# Designing a nanobody against a DUF559 domain, one mutation at a time

The target is a DUF559 domain-containing protein from Bacteria.

Target sequence, numbered sequentially: MKPLARQMRREPTAAENRLWQRLKNKQILGYKFRRQHAIDRFIVDFICNQAQLVIEVDGEIHDYTQQQDGIRQEFLESLGLRVIRFRNEEVLEHIDGVVEEIVRYLEQNPTP

Starting nanobody, also numbered sequentially: EVQLVESGGGLVQAGGSLRLSCVASGIISSSNPLAWYRQPPGNERDWVATIISRGTFYADSVKGRFTVSRDNAKNTLYLQMNSLEPEDTATYYCWDNSNRIWGQGTLVTVSS

Computed backbone of the complex, before any changes:
């Protein structure tokens, strides 16, 4: 079995920058988010450890095949992380709705 | 009802090797994610390594030195630790994600 290739940090997309402006500096419910955070060979777009929440902003470009994305997802969830995804268009065109959805996840009691 | 018991910890000199075991007393599916965590003295519990059905994953601090494996016939999770450093000193815990059960821990002390 061929091991998964290591993800590389890249320039943030416009959508990622837009969402970061809303997440940074603990401005959402006091939660600290980090961007471009490495876990094993994977890089997640945003993570809040306190809430066990990973946020990914998906564009048309993927580093992995669909099967490999499934493995990545299973691994992240095995750590107790909840992974939520937004499309670039949702972030760029509907940022307030995206933030409201994130707040909803942060208000839920995360379980390991 | 699943219980996890770690063993194999002890005192070892820097550069040495140690193999930890975690034996499950109940039925564990071969597809069940299993993990090792460690808690250094006076610090929070940190993720070390995870094994899922389709792969193994490691924290950056242990990549290339530690290897996680499992023997499903023996219901046992292993952690082979090589090139140990004083920073590896911690209580090591196994974690069963599906049952959300921790083991009791086994202490590893790495002397310089």
């Amino acid at each position: 079995m061929k091991p998964l290739a290591r993800q590389m940090r890249r320039e943030p997309t416009a959508a990622e920058n837009r969402l970061w402006q809303r997440l940074k500096n603990k401005q959402i419910l006091g939660y600290k988010f980090r961007r471009q955070h490495a876990i094993d060979r994977f890089i997640v777009d945003f993570i809040c450890n306190q809430a066990q929440l990973v946020i990914e902003v998906d564009g048309e470009i993927h580093d992995y095949t669909q099967q490999q994305d499934g493995i990545r997802q299973e691994f992240l969830e095995s750590l107790g992380l909840r992974v939520i995804r937004f499309r670039n268009e949702e972030v760029l065109e509907h940022i307030d709705g995206v933030v409201e959805e994130i707040v909803r996840y942060l208000e839920q009691n995360p379980t390991p | 009802e699943v219980q996890l018991v770690e063993s194999g910890g002890g005192l070892v000199q820097a550069g040495g090797s140690l193999r930890l075991s975690c034996v499950a007393s109940g039925i564990i599916s071969s597809s069940n994610p299993l993990a090792w965590y460690r808690q250094p003295p006076g610090n929070e519990r940190d993720w070390v390594a995870t094994i899922i059905s389709r792969g193994t994953f490691y924290a950056d601090s242990v990549k290339g030195r530690f290897t996680v494996s499992r023997d499903n016939a023996k219901n046992t999770l292993y952690l082979q630790m090589n090139s140990l450093e004083p920073e590896d000193t911690a209580t090591y815990y196994c974690w069963d994600n599906s049952n959300r059960i921790w083991g009791q821990g086994t202490l590893v002390t790495v002397s310089s």

Nothing here was measured in a binding experiment; the structures and the outcomes alike are computed predictions.

## The middle of CDR2, facing F75

The first variant carried P33I/F57M, with the starting design as the reference. In CDR1, P33 packed against the target's S78. In CDR2, F57 had a broader footprint, covering the target's D40, F42, I71 and F75. The variant was inferior by the score, and the starting design stayed the reference. Neither new side chain could be placed with confidence. Both replacements are greasy, so lost hydrophobicity is an unlikely explanation; the missing aromatic ring at 57 may matter, but the pair can't be separated.

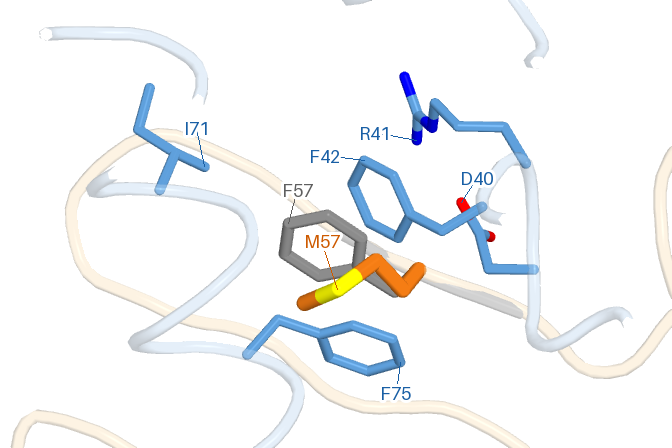
F57M in close-up, with the old side chain gray, the new one orange and the target's D40, R41, F42, I71 and F75 blue; the variant is laid onto the reference's pose. Throughout, dashed lines are the polar contacts of just the one model drawn; the description keeps to bonds found in a majority of the models.

The next variant paired F57S with R100K. F57 still had its four target partners, while R100, in CDR3, only grazed the target's T111 and P112. Computed binding went down, and the reference did not change. The model offered no reliable placement for S57 or K100. Serine is small and polar, a poor substitute for a phenylalanine resting on F75, and that probably hurt. R100K kept the positive charge, but its own share is unknown.

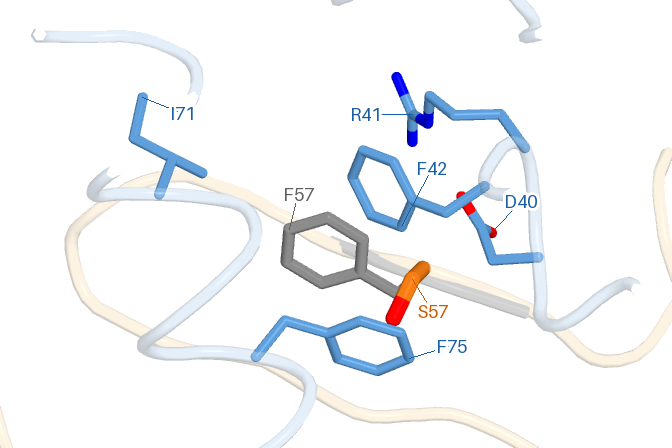
F57S beside the target's D40, R41, F42, I71 and F75, laid onto the reference's pose.

Then came a single mutation, T50->L. In CDR2, T50 packed on the target's F75 and nothing else. This variant was superior by the score and became the new reference. L50 reached F75, S78 and L79 on the target, and the likely reason is simple: leucine is larger and greasier than threonine, which suits F75 and L79.

The pose also shifted, so other contacts moved. The binder's E44 gained a salt bridge with the target's R34, W47 packed on D40, and W95 packed on Q52. In exchange, I52 lost its packing on E74, R54 on I71, and F57 on D40.

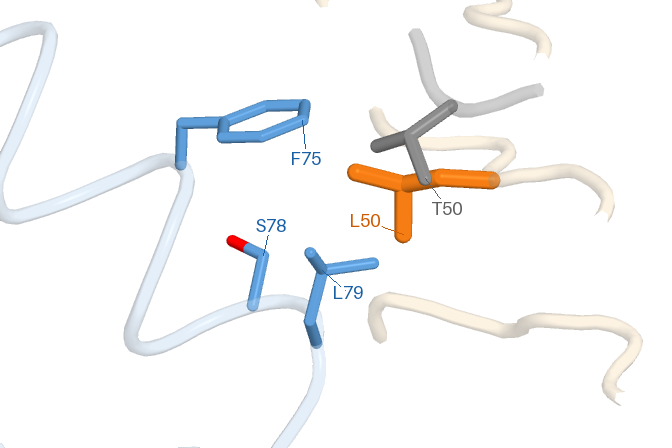
T50L with the target's F75, S78 and L79.

With L50 in place, the next variant tested I52->L. In the shifted pose, I52 made only marginal contact with the target's S78. The score hardly moved, and the reference was kept. L52 touched S78 just as lightly, although the binder's W102 now packed on the target's Q52. Isoleucine and leucine have the same size and similar greasiness, so a near-tie is unsurprising.

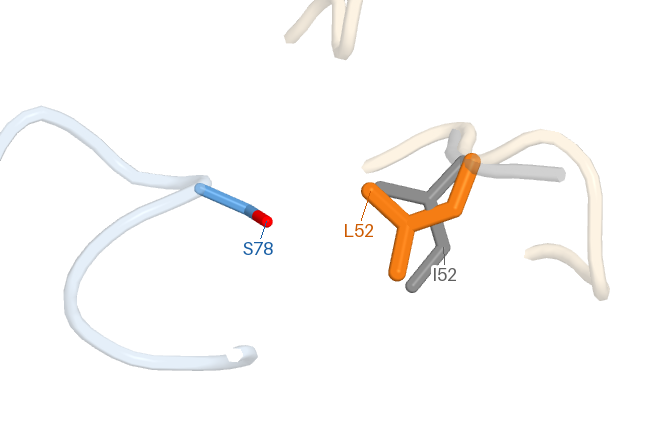
I52L near the target's S78.

F57 returned alone, as F57->K. After the shift, its packing was confined to the target's F75. Computed binding dropped sharply, and the reference stood. K57 had no dependable position in the model. With no second mutation to share the blame, the loss belongs to lysine, whose charged, non-aromatic side chain is presumably a poor match for F75.

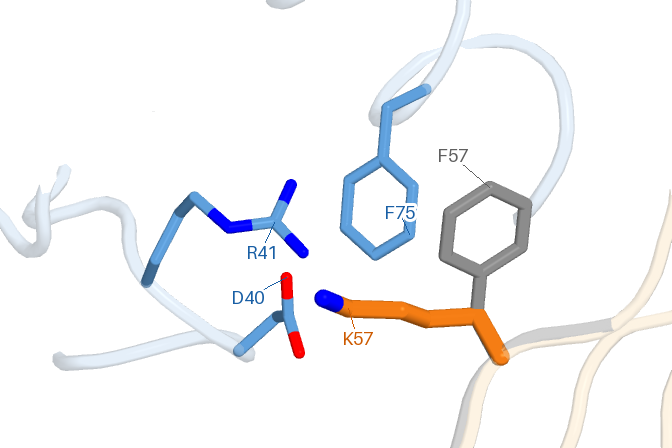
F57K with the target's D40, R41 and F75, laid onto the reference's pose.

## From D40 to E74 and the G80 loop

The next variant combined Y58L/R100L. Y58 lightly touched the target's D40. R100 now had a larger role: its side chain hydrogen-bonded to the backbone of the target's G80, though it also sat near R82, another positive charge. The variant was far inferior by the score and was not carried forward. Neither leucine was placed confidently. A leucine side chain cannot form the hydrogen bond that R100 made, which may explain part of the loss, and removing the like charge near R82 brought no net benefit.

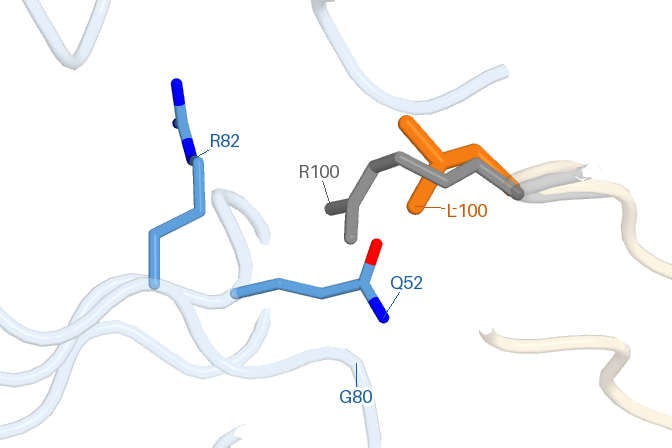
R100L with the target's Q52, G80 and R82, laid onto the reference's pose.

R54S/W95S followed. R54, in CDR2, formed a salt bridge with the target's E74; W95, in CDR3, packed on the target's Q52 and G80. By the score, this variant fell a long way below the reference, which remained in place. No clear position emerged for either serine. Serine has neither arginine's charge nor tryptophan's bulk, so both sites plausibly lost something, in unknown proportions.

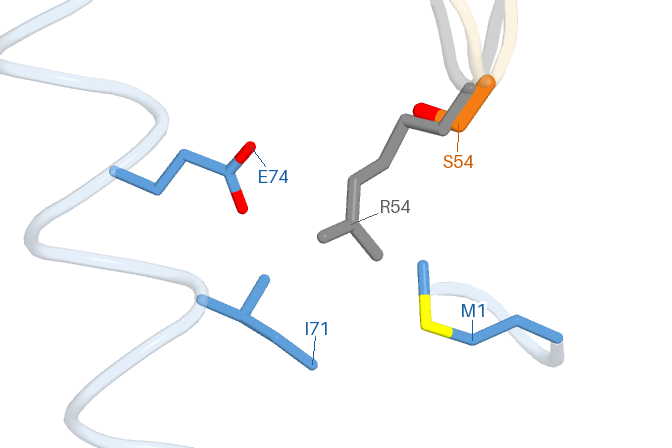
R54S with the target's M1, I71 and E74, laid onto the reference's pose.

In the next variant, L50T/N97Q, the first mutation restored the starting residue at 50. L50 packed on the target's F75, S78 and L79. N97, in CDR3, packed on S78, and its side chain hydrogen-bonded to the backbone of E77 and G80. Computed binding went down heavily, leaving the reference as it was. Neither new residue settled convincingly. Threonine offers less greasy surface than leucine, and glutamine is longer than asparagine; either change could have hurt.

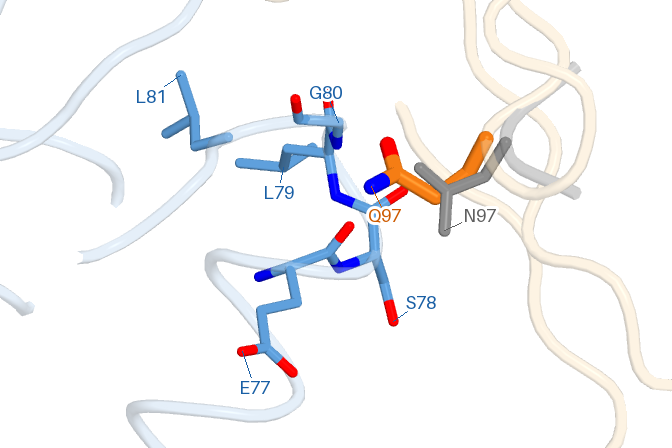
N97Q with the target's E77, S78, L79, G80 and L81, laid onto the reference's pose.

Position 50 was tried again in L50A/R100T. The old leucine still covered F75, S78 and L79, and R100 still bonded to the backbone of G80 near the target's R82. The result was another large loss by the score, and the reference held. The modelled placements of A50 and T100 were too uncertain to read as contacts. Alanine is much smaller than leucine and probably leaves F75 and L79 less well covered, but R100T may have contributed as well.

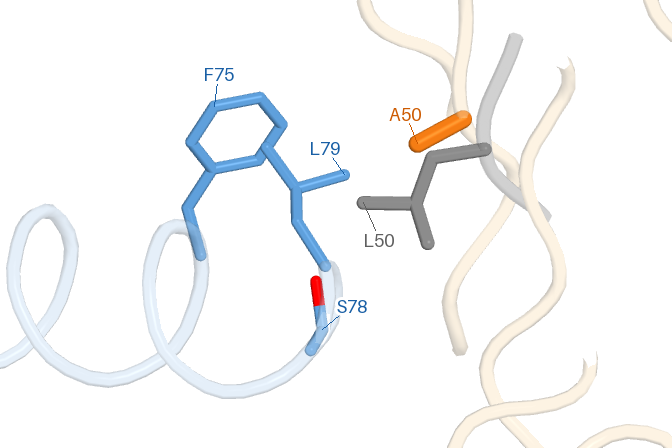
L50A with the target's F75, S78 and L79.

N97 was then changed by itself, to serine. Would a smaller polar residue do the same job? N97 had its hydrogen bonds to the backbone of the target's E77 and G80, plus its packing on S78. N97->S was inferior by the score, a plain loss rather than a large one, and the reference was retained. S97 had no secure pose. Serine can still hydrogen-bond, but it is shorter than asparagine and may not serve both partners.

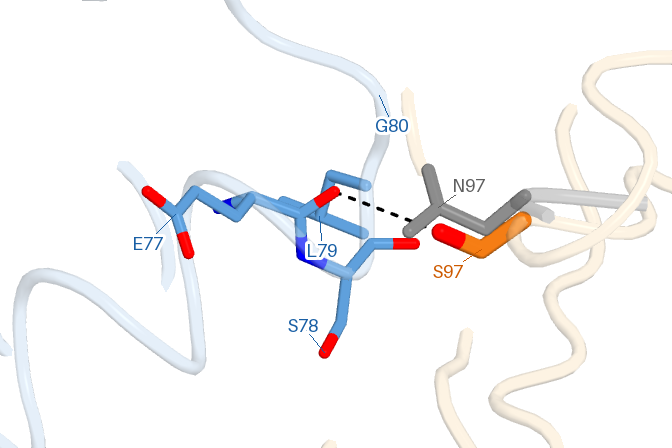
N97S with the target's E77, S78, L79 and G80.

The next variant put N97Q together with R54V. R54 held its salt bridge with the target's E74, and N97 its place against E77, S78 and G80. Computed binding collapsed relative to the reference, which was not replaced. V54 and Q97 both lacked a trustworthy placement. Valine carries no charge to pair with E74, a likely cost, though N97Q was present too and the two effects remain tangled.

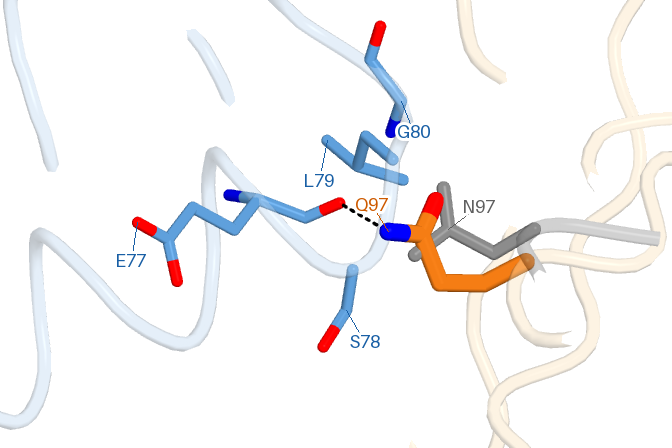
N97Q with the target's E77, S78, L79 and G80.

## Along the helix, E74 to S78

Back at F57, the mutation was F57->Y. The phenylalanine packed on the target's F75. The tyrosine variant was superior by the score and became the reference. Y57 packed on the same F75, with no other change in contacts, so the contacts don't explain the gain. What can be said is that tyrosine keeps the aromatic ring and adds a polar hydroxyl group.

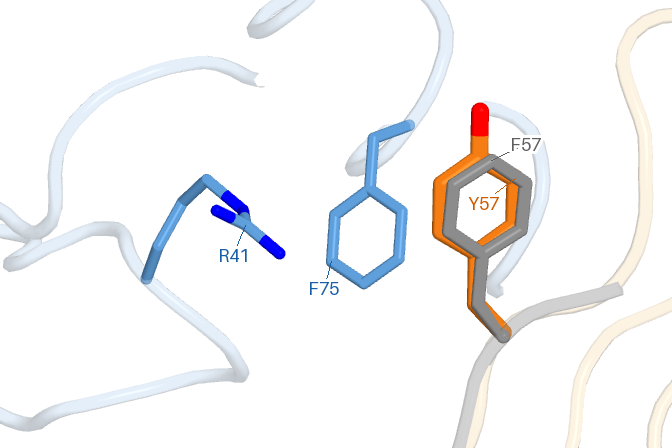
F57Y with the target's R41 and F75.

With Y57 carried forward, N97D/R100K came next. N97 bonded to the backbone of the target's E77 and G80 and packed on S78; R100 bonded to the backbone of G80, close to R82. The variant was inferior by a wide margin, and the reference was unchanged. Neither D97 nor K100 was placed with any assurance. Aspartate brings a negative charge near the target's own negative E77, a plausible penalty. Lysine preserved the positive charge at 100, yet its effect was not isolated.

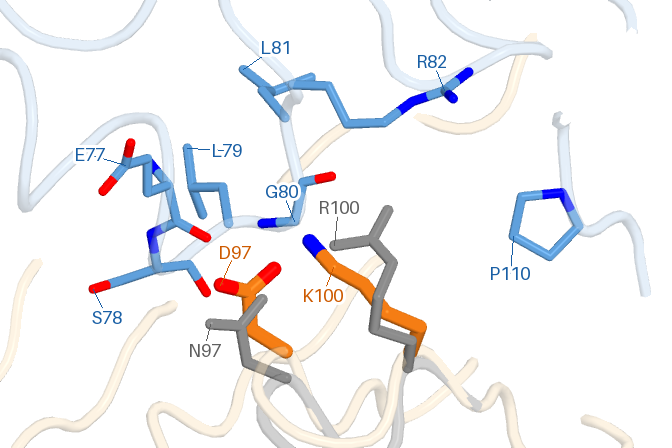
N97D and R100K with the target's E77, S78, L79, G80, L81, R82 and P110, laid onto the reference's pose.

S53->T was a quieter test. S53, in CDR2, had no lasting contact with the target. The score was essentially level, and the reference was kept. T53 found no steady partner either. A small change between two polar residues, away from firm contacts, would be expected to matter little.

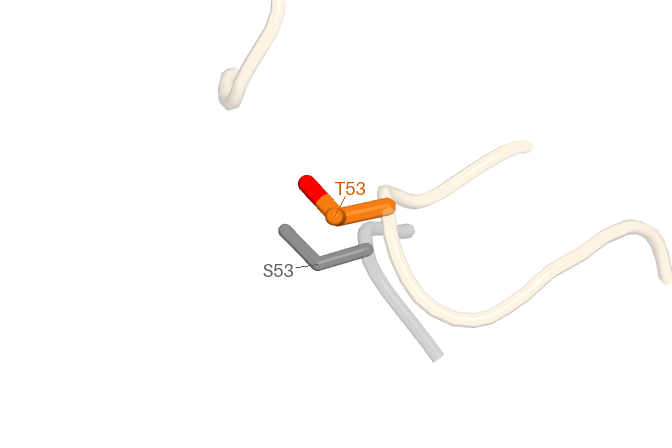
S53T, with no target residue close enough to be drawn.

Next came I52N/R54E. I52 brushed the target's E74 and S78, while R54 held the salt bridge with E74. Computed binding went down by a large amount, so neither mutation was kept. The model could not settle N52 or E54. R54E replaces an attraction to E74 with a likely repulsion between negative charges. That makes it a reasonable suspect, but this variant alone could not clear N52.

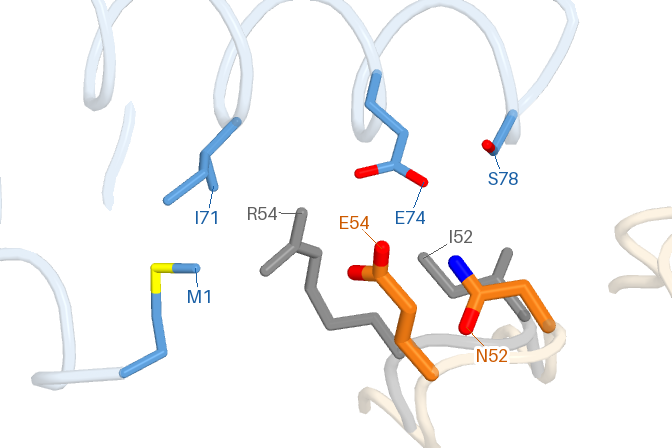
I52N and R54E with the target's M1, I71, E74 and S78, laid onto the reference's pose.

L50Y/R54H asked about a bulky aromatic at 50 and a different ring at 54. L50 packed on the target's F75, S78 and L79; R54 paired with E74. The score was far lower, and the reference survived. Y50 and H54 were both left without a believable pose. Tyrosine is bulkier than leucine and may not fit the space, while histidine is less reliably charged than arginine. Their separate costs are unknown.

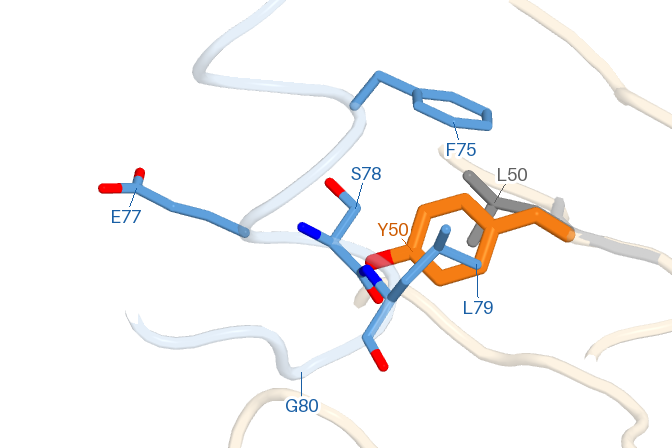
L50Y with the target's F75, E77, S78, L79 and G80, laid onto the reference's pose.

## CDR1 alongside CDR2

The next variant joined A35V, in CDR1, to I52N. A35 barely met the target's L79, and I52 only skimmed E74 and S78. Computed binding went up, and both mutations entered the reference. V35 packed on L79, and N52 hydrogen-bonded to S78. Elsewhere, R54 added packing on E74, and R100 packed on R82. Valine's extra greasy surface suits L79, and asparagine's polarity suits S78, though the credit can't be divided. I52N had also appeared beside R54E in a much poorer variant, which deepens the suspicion of R54E without proving it.

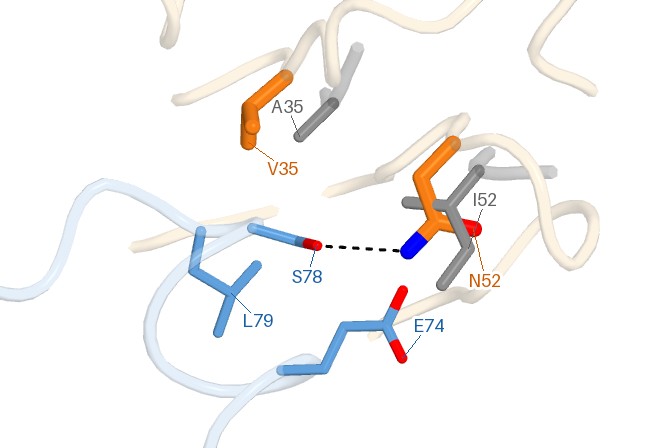
A35V and I52N with the target's E74, S78 and L79.

Then N32S/S53T was built on that reference. N32, in CDR1, had no steady contact with the target, and S53 only grazed E74. The variant was superior by the score and replaced the reference. Yet S32 and T53 had no steady target contact, and N97 lost its packing on S78, so the contacts don't explain the improvement. S53T had made almost no difference alone in an earlier background; N32S, or the combination, may matter more.

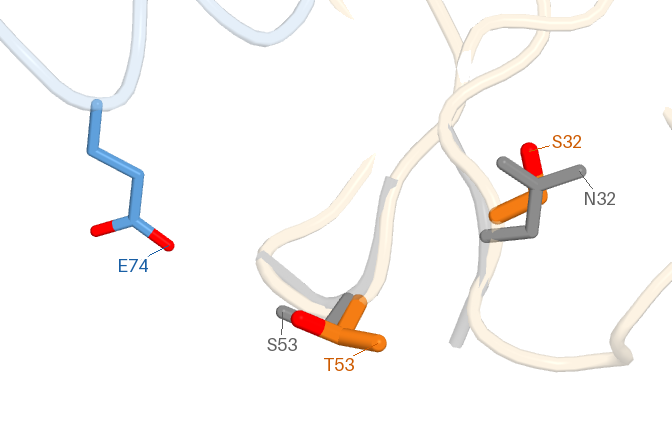
N32S and S53T near the target's E74.

## The design that came out ahead

That variant was the overall best, far superior to the start by the score. It carries N32S/A35V/T50L/I52N/S53T/F57Y.

Final sequence: EVQLVESGGGLVQAGGSLRLSCVASGIISSSSPLVWYRQPPGNERDWVALINTRGTYYADSVKGRFTVSRDNAKNTLYLQMNSLEPEDTATYYCWDNSNRIWGQGTLVTVSS

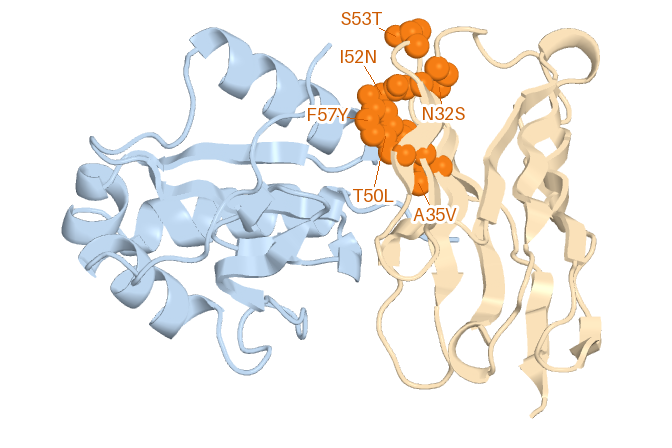
The whole final complex, with the target pale blue, the binder pale orange and the side chains that differ from the start shown as orange spheres.

## What this target wants from a binder

The predictions favor a greasy center with polar and charged contacts around it. At binder position 50, leucine suits the target's F75, S78 and L79. It beat threonine directly; threonine, alanine and tyrosine later fared badly, though always alongside another mutation. Position 57 wants an aromatic residue against F75. Tyrosine outranked phenylalanine, lysine alone was costly, and methionine and serine lost in pairs. Valine at 35 looks useful against L79, but it was tested only with I52N.

Around that center, asparagine at 97 is worth keeping for its bonds to the backbone of E77 and G80. Serine alone was worse there, while glutamine and aspartate failed only in company. Arginine at 54 pairs with E74, and arginine at 100 bonds to the backbone of G80. Every replacement at either site lost, but none was tested alone. Tryptophan at 95 has similar, equally tentative support. Position 52 was indifferent between isoleucine and leucine, and it accepted asparagine when V35 was present.

The predictions advise against lysine facing F75, and they counsel caution about shrinking the side chain at 50 or placing negative charge near E74 and E77. Positions 32 and 53 are a reminder that a score can improve for reasons the contacts don't show.